Fitting a nanobody to a DUF4286 family protein

How does a binder hold a surface that mixes charged side chains, polar amides, exposed backbone and a few nonpolar patches? Burying a polar group costs it its water, so it needs a new partner, while nonpolar groups need a close fit. This is the problem posed by a site of helices and loops on a DUF4286 family protein from a Chloroflexota bacterium. Every structure and outcome here is a computed estimate, and nothing has been measured.

The target: MADYILLIQMDIPTELENDFNRLYESEHIPNLLQVDGVHSCTRYRLESSSDDGMARYAAIYEVDAPGIHQTDKWQRQADIECDWMTKIRPNTYNRTFTSFRKI

The starting nanobody: EVQLVESGGGLVQAGGSLGLSCSASGLDLSISSNGWYRQAPGKQREFVARIFTVGITLYADTVKGRFTISRDNAKNTVYLQMNSLKPEDTAVYYCSSNNGSDEDYWGQGTLVTVSS

Here is the predicted structure of the unmutated complex.
């Protein structure tokens, strides 16, 4: 049962957007869904914001704990050598990690 | 162990130029994206420039046309050339590197003071 969401936001250069979106779905999300306590991930592109500094991409994970992205298991899955890891992750910027508890 | 060491800071007159460098050990800058940030007293750290793994560059609007970021892969070093300096550019400048880890690496900073 997921009592939290983990909102991860980031930017990527326009030149890498197509690969970013494809590899997030085909490699990164499947790897992270193997972590116990990670139940789902849905991705969104920024439509509007009152904050000019808001990142243009969001991933919302439904999770069992607010610090799950800081666990060894999450980090091992996130660090699996693949095209996401080598081509995309070094080029992400404006990254934030935010947890919300279900009320 | 990863280390980023900034150098080249100092005192410069308005309108002058200054070159900063950031040397890396324990990580390969050629497969990282690298950035410069700055923090003036009493202000939040702000973005200045970034160079991506494929050589694309991004600049804050406040420095476009005056600052140039570059990287020398053979020396594992990233540079920030600052021209037409203004007193408003006075800050501690920090080098950052993203090698794909969840957290970026940061240097200790180098002070740039621009006098009028």
């Amino acid at each position: 049962m997921a009592d939290y969401i983990l909102l991860i936001q980031m930017d990527i250069p326009t030149e890498l957007e197509n690969d970013f979106n494809r590899l997030y779905e085909s490699e990164h999300i499947p790897n992270l869904l193997q972590v116990d306590g990670v139940h789902s991930c849905t991705r969104y592109r920024l439509e509007s914001s009152s904050d000019d500094g808001m990142a243009r991409y969001a991933a919302i994970y439904e999770v069992d704990a607010p610090g799950i992205h800081q666990t060894d298991k999450w980090q091992r899955q996130a660090d699996i050598e693949c095209d996401w890891m080598t081509k995309i992750r070094p080029n992400t910027y404006n990254r934030t990690f935010t947890s919300f508890r279900k009320i | 162990e990863v280390q980023l060491v900034e150098s080249g800071g100092g005192l410069v007159q308005a309108g002058g130029s200054l070159g900063l460098s950031c040397s890396a050990s324990g990580l390969d800058l050629s497969i990282s994206s690298n950035g410069w940030y700055r923090q003036a007293p009493g202000k939040q750290r702000e973005f200045v420039a970034r160079i991506f793994t494929v050589g694309i560059t991004l600049y804050a609007d406040t420095v476009k046309g005056r600052f140039t970021i570059s990287r020398d892969n053979a020396k594992n070093t990233v540079y920030l050339q600052m021209n037409s300096l203004k007193p408003e550019d006075t800050a501690v400048y920090y080098c950052s590197s993203n090698n794909g880890s969840d957290e970026d690496y940061w240097g200790q900073g180098t002070l740039v003071t621009v006098s009028s």

Numbering is sequential along each chain, without an antibody scheme. Changes are always in the binder, and each mutant is made from and compared with the incumbent, the best design so far. At the start, the binder's CDR1 and CDR2 loops meet target Pro13, Glu15, Pro90, Asn91 and Tyr93, while CDR3 works along the stretch from target Arg89 to Arg95.

What happens if we change Phe52 to Leu, Asp102 to Glu and Asp104 to Glu? Result: predicted affinity falls sharply, and the model finds no reliable pose. In CDR2, Phe52 lies against target Pro13, Asn91 and Tyr93. In CDR3, Asp102 and Asp104 form salt bridges with target Arg89 and Arg95, respectively. The charges are kept, so losing the ring or lengthening the acids may be responsible.

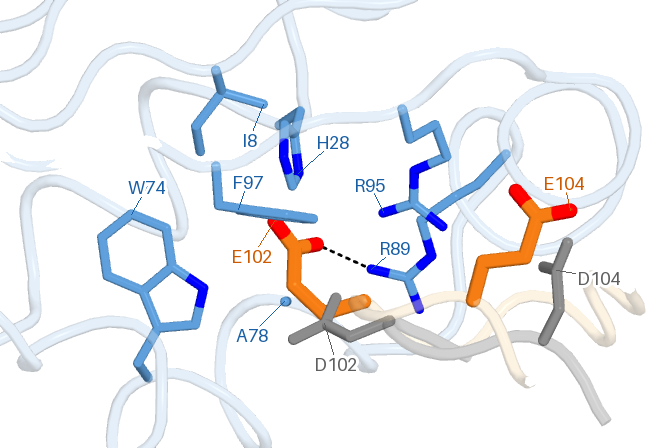
Asp102 to Glu and Asp104 to Glu near target Arg89 and Arg95, with old side chains gray, new ones orange and target residues blue. Throughout, dashed lines are the polar contacts of just the one model drawn; only those that persist from model to model count as bonds in the text.

What about Thr53 to Arg, Asn98 to Thr and Gly100 to Phe? Result: this is expected to reduce affinity greatly. No convincing complex emerges. In the incumbent, Thr53 hydrogen-bonds to target Asn91, Asn98 to the backbone of target Arg89, Pro90 and Thr92, and the Gly100 backbone to target Arg89. Such close polar contacts may leave little room for reshaping.

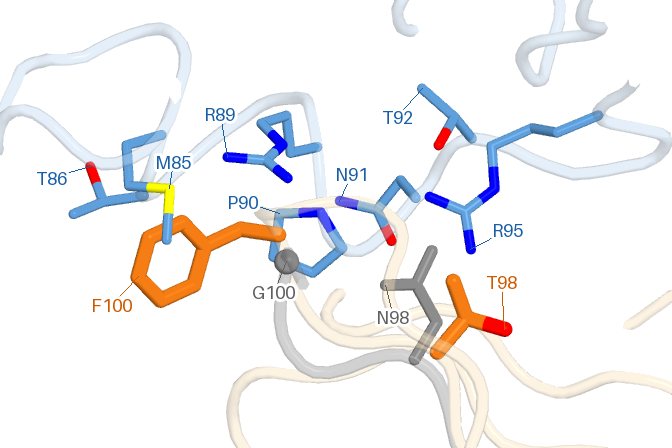
Asn98 to Thr and Gly100 to Phe, overlaid on the earlier pose near target Arg89, Pro90 and Thr92.

Suppose we change Asp102 to Pro and Asp104 to Tyr? Result: predicted affinity falls. Both salt bridges disappear, as does the backbone hydrogen bond from position 102 to target Arg95. The neutral replacements only graze the target, plausibly leaving its arginines poorly partnered.

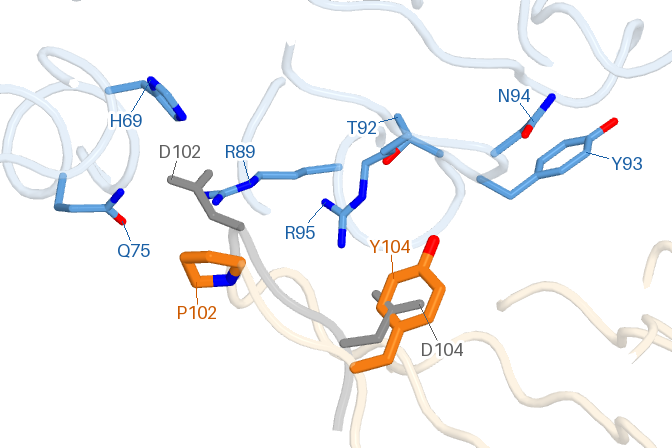
Asp102 to Pro and Asp104 to Tyr near target Arg89, Tyr93 and Arg95.

How do Ser33 to Arg, Ile56 to Phe and Gly100 to Tyr fare? Result: a large drop in affinity is predicted. Ser33, in CDR1, normally hydrogen-bonds to the backbone of target Pro90, and Ile56 rests on target Glu15. All the replacements are larger, so crowding is possible, but the pose is too uncertain to tell.

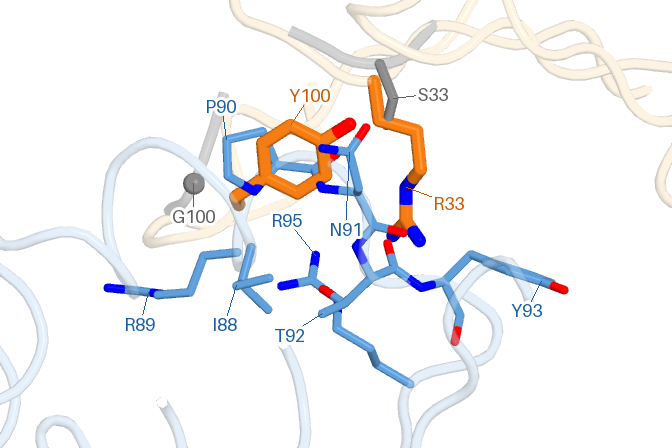
Ser33 to Arg and Gly100 to Tyr, overlaid on the earlier pose near target Arg89 and Pro90.

And Phe52 to Gly with Ser101 to Arg? Result: predicted affinity falls steeply, with no dependable pose. Glycine removes the ring that covers target Pro13, Asn91 and Tyr93. The backbone of Ser101 bonds to target Arg95, so an arginine here may also bring like charges together.

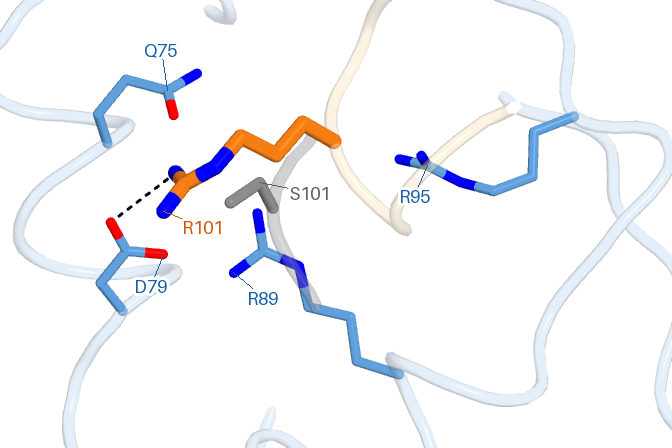
Ser101 to Arg near target Asp79, Arg89 and Arg95.

What follows from Ile31 to Thr and Leu58 to Gln? Result: the pair is expected to enhance affinity, and becomes the incumbent. Position 31 only brushes target Pro90, before and after. Leu58 simply packs against target Tyr93, whereas Gln58 hydrogen-bonds to it, as suits a ring bearing a hydroxyl. That bond is the likelier source of the gain, which comes even though Ser101 loses its backbone bond to target Arg95.

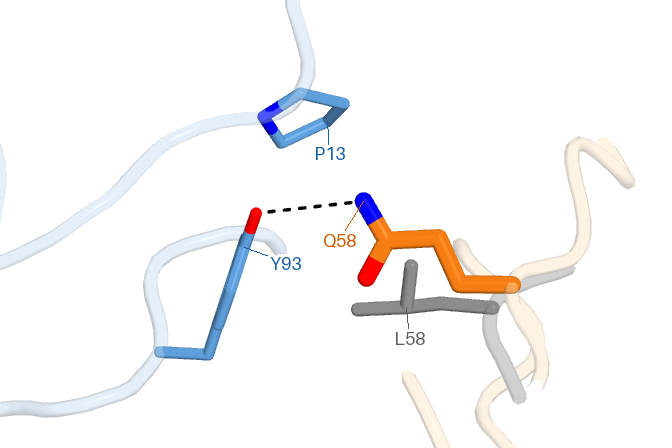
Leu58 to Gln beside target Tyr93 and Pro13.

What do Ser33 to Pro and Gly100 to Pro do? Result: they are expected to reduce affinity severely. The model cannot place the binder with confidence. Proline lacks serine's hydroxyl and restricts the backbone, which could disturb the bonds these positions make to target Pro90 and Arg89.

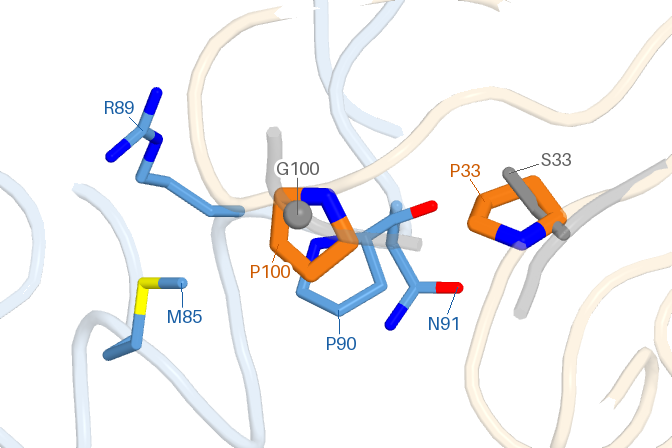
Ser33 to Pro and Gly100 to Pro, overlaid on the earlier pose near target Arg89 and Pro90.

What if Gly100 to Pro comes with Glu103 to Arg and Asp104 to Ser? Result: predicted affinity falls. Pro100 keeps the backbone bond to target Arg89 and packs against target Met85 and Pro90, but Asn98 loses its bonds to target Arg89 and Pro90. Arg103 gives up a faint contact with target Arg95, and Ser104 loses the salt bridge there. Asp102 picks up that bridge, apparently without making up the difference.

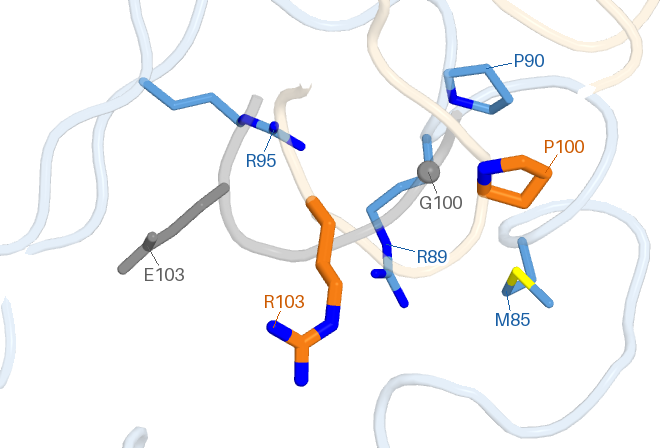
Gly100 to Pro and Glu103 to Arg near target Met85, Arg89, Pro90 and Arg95.

Where do Val54 to Ile, Ile56 to Val and Asn98 to Phe take us? Result: predicted affinity rises, and all three are carried forward. Val54 has no steady partner, but Ile54 reaches target Leu16, while Val56 still rests on target Glu15. Phe98 trades asparagine's hydrogen bonds for packing against target Arg89, Pro90 and Arg95. An aromatic face suits proline and arginine, so added packing at either 54 or 98 could explain the gain.

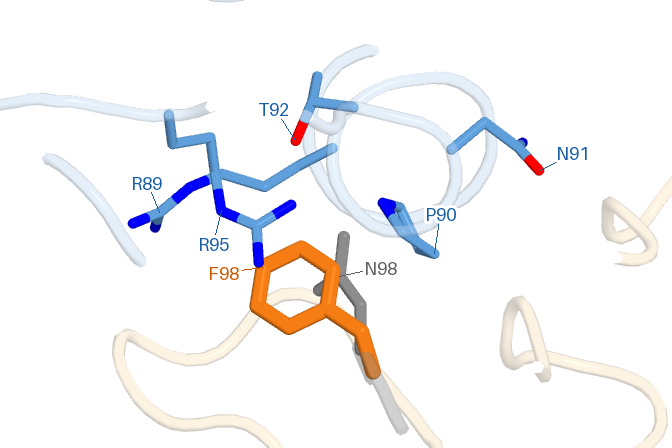
Asn98 to Phe near target Arg89, Pro90 and Arg95.

What of Arg50 to Glu, Phe52 to Tyr and Ser101 to Tyr? Result: predicted affinity drops a long way. Arg50, in CDR2, packs against target Tyr93 in the incumbent. Glu50 does not, and Gln58 loses its bond to that same residue. Tyr52 keeps the old contacts and Tyr101 gains packing on target Asp79 and Met85, so suspicion falls on the loosened hold on Tyr93.

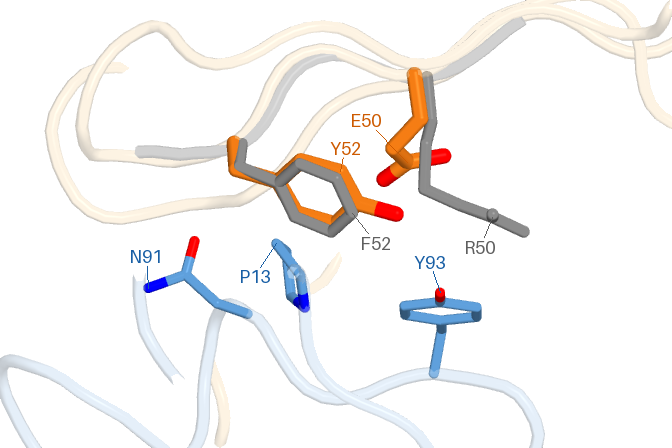
Arg50 to Glu and Phe52 to Tyr near target Pro13, Asn91 and Tyr93.

What would you expect from Ser32 to Leu, Val56 to Trp and Asn99 to Ser? Result: a large loss of affinity is predicted. Positions 32 and 99 lose only slight contact with target Pro90, and Trp56 extends from target Glu15 onto Pro13 and Thr14. These contacts do not explain the size of the fall.

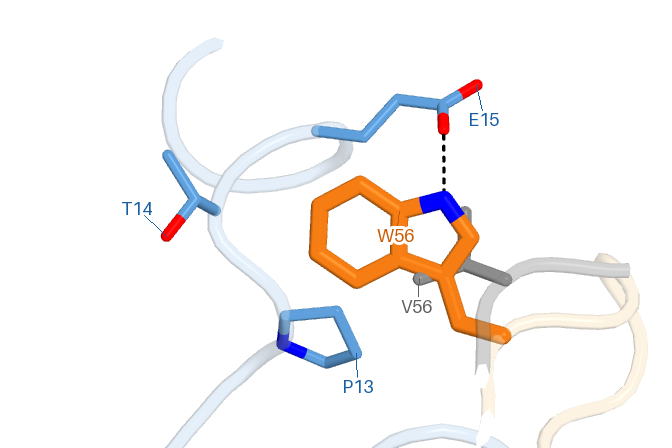
Val56 to Trp beside target Pro13, Thr14 and Glu15.

How about Arg50 to Asn, Ser101 to Asp and Asp102 to Gly? Result: this is expected to reduce affinity. Asn50 leaves target Tyr93, and Gly102 gives up the hydrogen bond that Asp102 now makes to target Gln75. Asp101 sits close to target Asp79, where the like charges probably repel. A new bond from Ser33 to target Asn91 does not compensate.

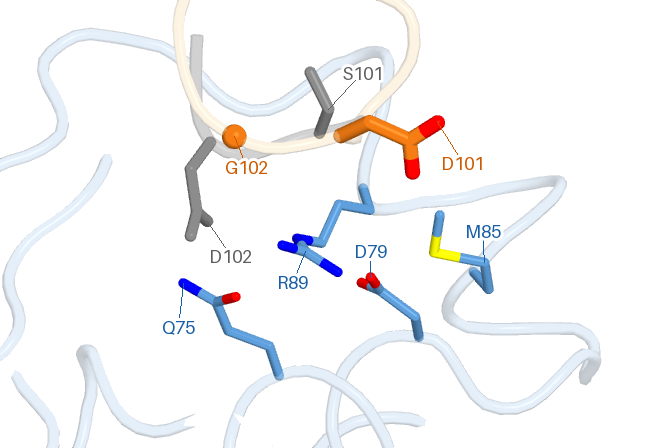
Ser101 to Asp and Asp102 to Gly near target Gln75, Asp79 and Arg89.

What happens with Thr31 to Ile, Gln58 to Leu and Asp104 to Glu? Result: predicted affinity falls. Ile31 still just grazes target Pro90, and Glu104 keeps the salt bridge to target Arg95. Leu58 packs against target Tyr93 but cannot hydrogen-bond to it, and Arg50 slips off that ring. This supports a role for Gln58 without isolating it.

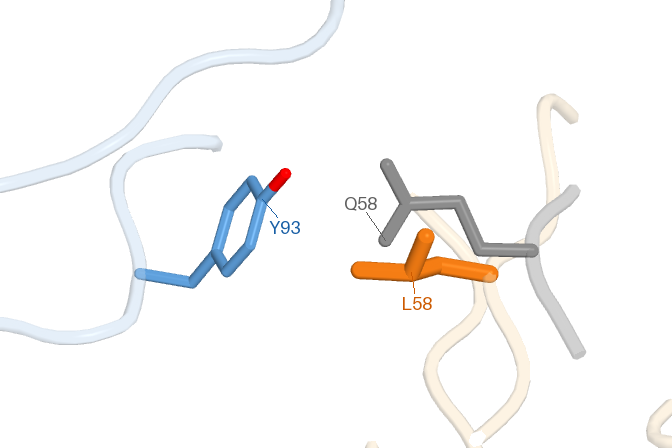
Gln58 to Leu beside target Tyr93.

And Arg50 to Leu, Ile54 to Phe and Asp104 to Asn? Result: the mutant is expected to have lower affinity. Leu50 still packs against target Tyr93, and Phe54 spreads from target Leu16 onto Pro13, Glu15 and Asn91. Asn104, however, replaces the salt bridge to target Arg95 with a neutral hydrogen bond. Losing the charge there or at position 50 may outweigh the new packing.

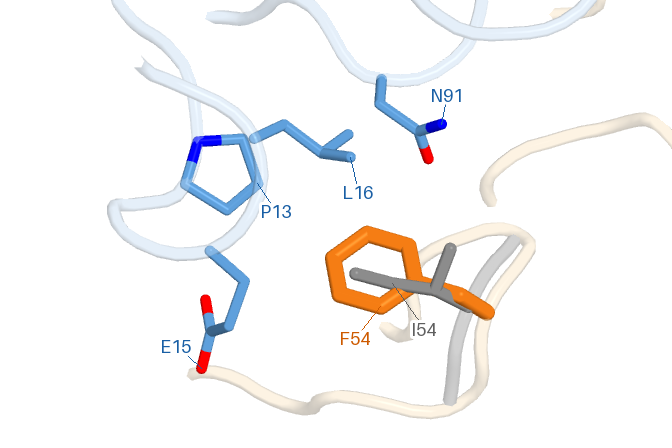
Ile54 to Phe among target Pro13, Glu15, Leu16 and Asn91.

What comes of Thr31 to Asn, Arg50 to Phe and Asp102 to Tyr? Result: predicted affinity falls heavily. The binder adopts a different pose, with the Asn31 backbone bonding to target Gln75 and Phe50 leaving target Tyr93 for Met85 and Thr86. Tyr102 lies against target Ile8, Arg89, Arg95 and Phe97. These new contacts seem a poor trade for the earlier arrangement.

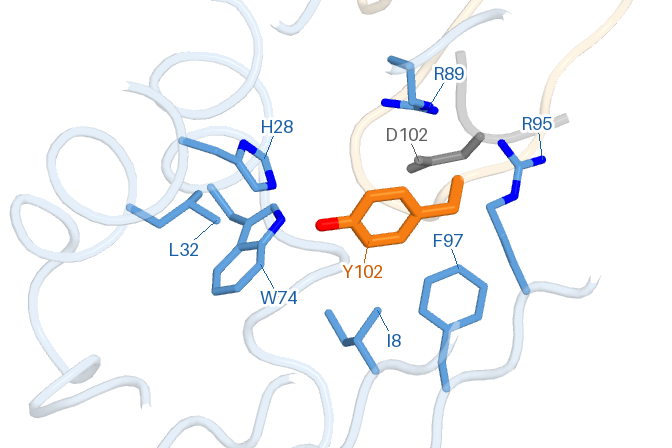
Asp102 to Tyr near target Ile8, Arg89, Arg95 and Phe97.

Suppose we change Phe52 to Trp, Thr53 to Arg and Phe98 to Ala? Result: a steep decline in affinity is predicted, and no credible pose remains. Larger side chains replace the pair that fits against target Asn91, while alanine removes the ring lying on target Arg89, Pro90 and Arg95. Crowding, lost packing or both could be responsible.

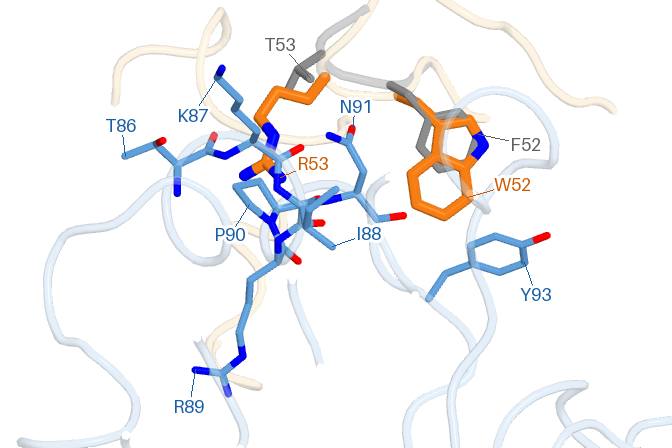
Phe52 to Trp and Thr53 to Arg, overlaid on the earlier pose near target Pro90, Asn91 and Tyr93.

What about Ile54 to Phe, Asn99 to Asp and Asp102 to Gly? Result: predicted affinity rises, giving a new incumbent. Phe54 again covers target Pro13, Glu15, Leu16 and Asn91, this time with Arg50 and Asp104 intact. Asp99, like asparagine, only skims target Pro90. Gly102 loses the bond to target Gln75, but Ser101 gains one to target Asp79, perhaps because the loop is freer. Phe54 and Gly102 each appear in an earlier losing mutant, so the accompanying changes evidently matter.

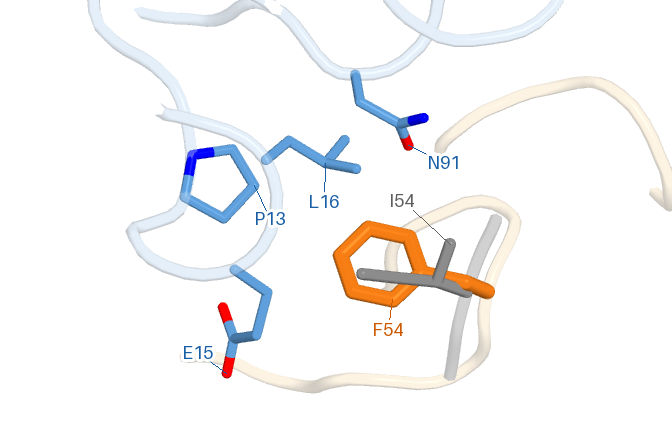
Ile54 to Phe against target Pro13, Glu15, Leu16 and Asn91.

This mutant is the best overall, with a confidently modelled interface and far higher predicted affinity than the start. It carries Thr31, Phe54, Val56, Gln58, Phe98, Asp99 and Gly102.

Its sequence: EVQLVESGGGLVQAGGSLGLSCSASGLDLSTSSNGWYRQAPGKQREFVARIFTFGVTQYADTVKGRFTISRDNAKNTVYLQMNSLKPEDTAVYYCSSFDGSGEDYWGQGTLVTVSS

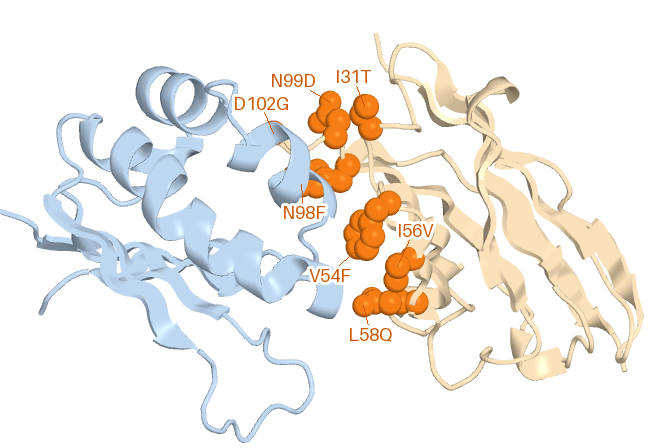
The final complex, with the target pale blue, the binder pale orange and side chains that differ from the start as orange spheres.

So what does this target want? No change is tested alone, but the predictions favor phenylalanine at binder positions 52 and 54, over the patch around target Pro13 and Asn91, and at 98, against target Arg89, Pro90 and Arg95. They favor Arg50 and Gln58 together on target Tyr93, and a modest nonpolar residue at 56 on target Glu15. Small hydroxyl side chains suit positions 33, 53 and 101, which bond to target Pro90, Asn91 and Asp79, and aspartate suits 104, opposite target Arg95.

The predictions argue against bulk at 33, 53 and 56, replacing Phe52 or Gly100, removing the charge at 50 or 104, and placing an acid at 101 beside target Asp79.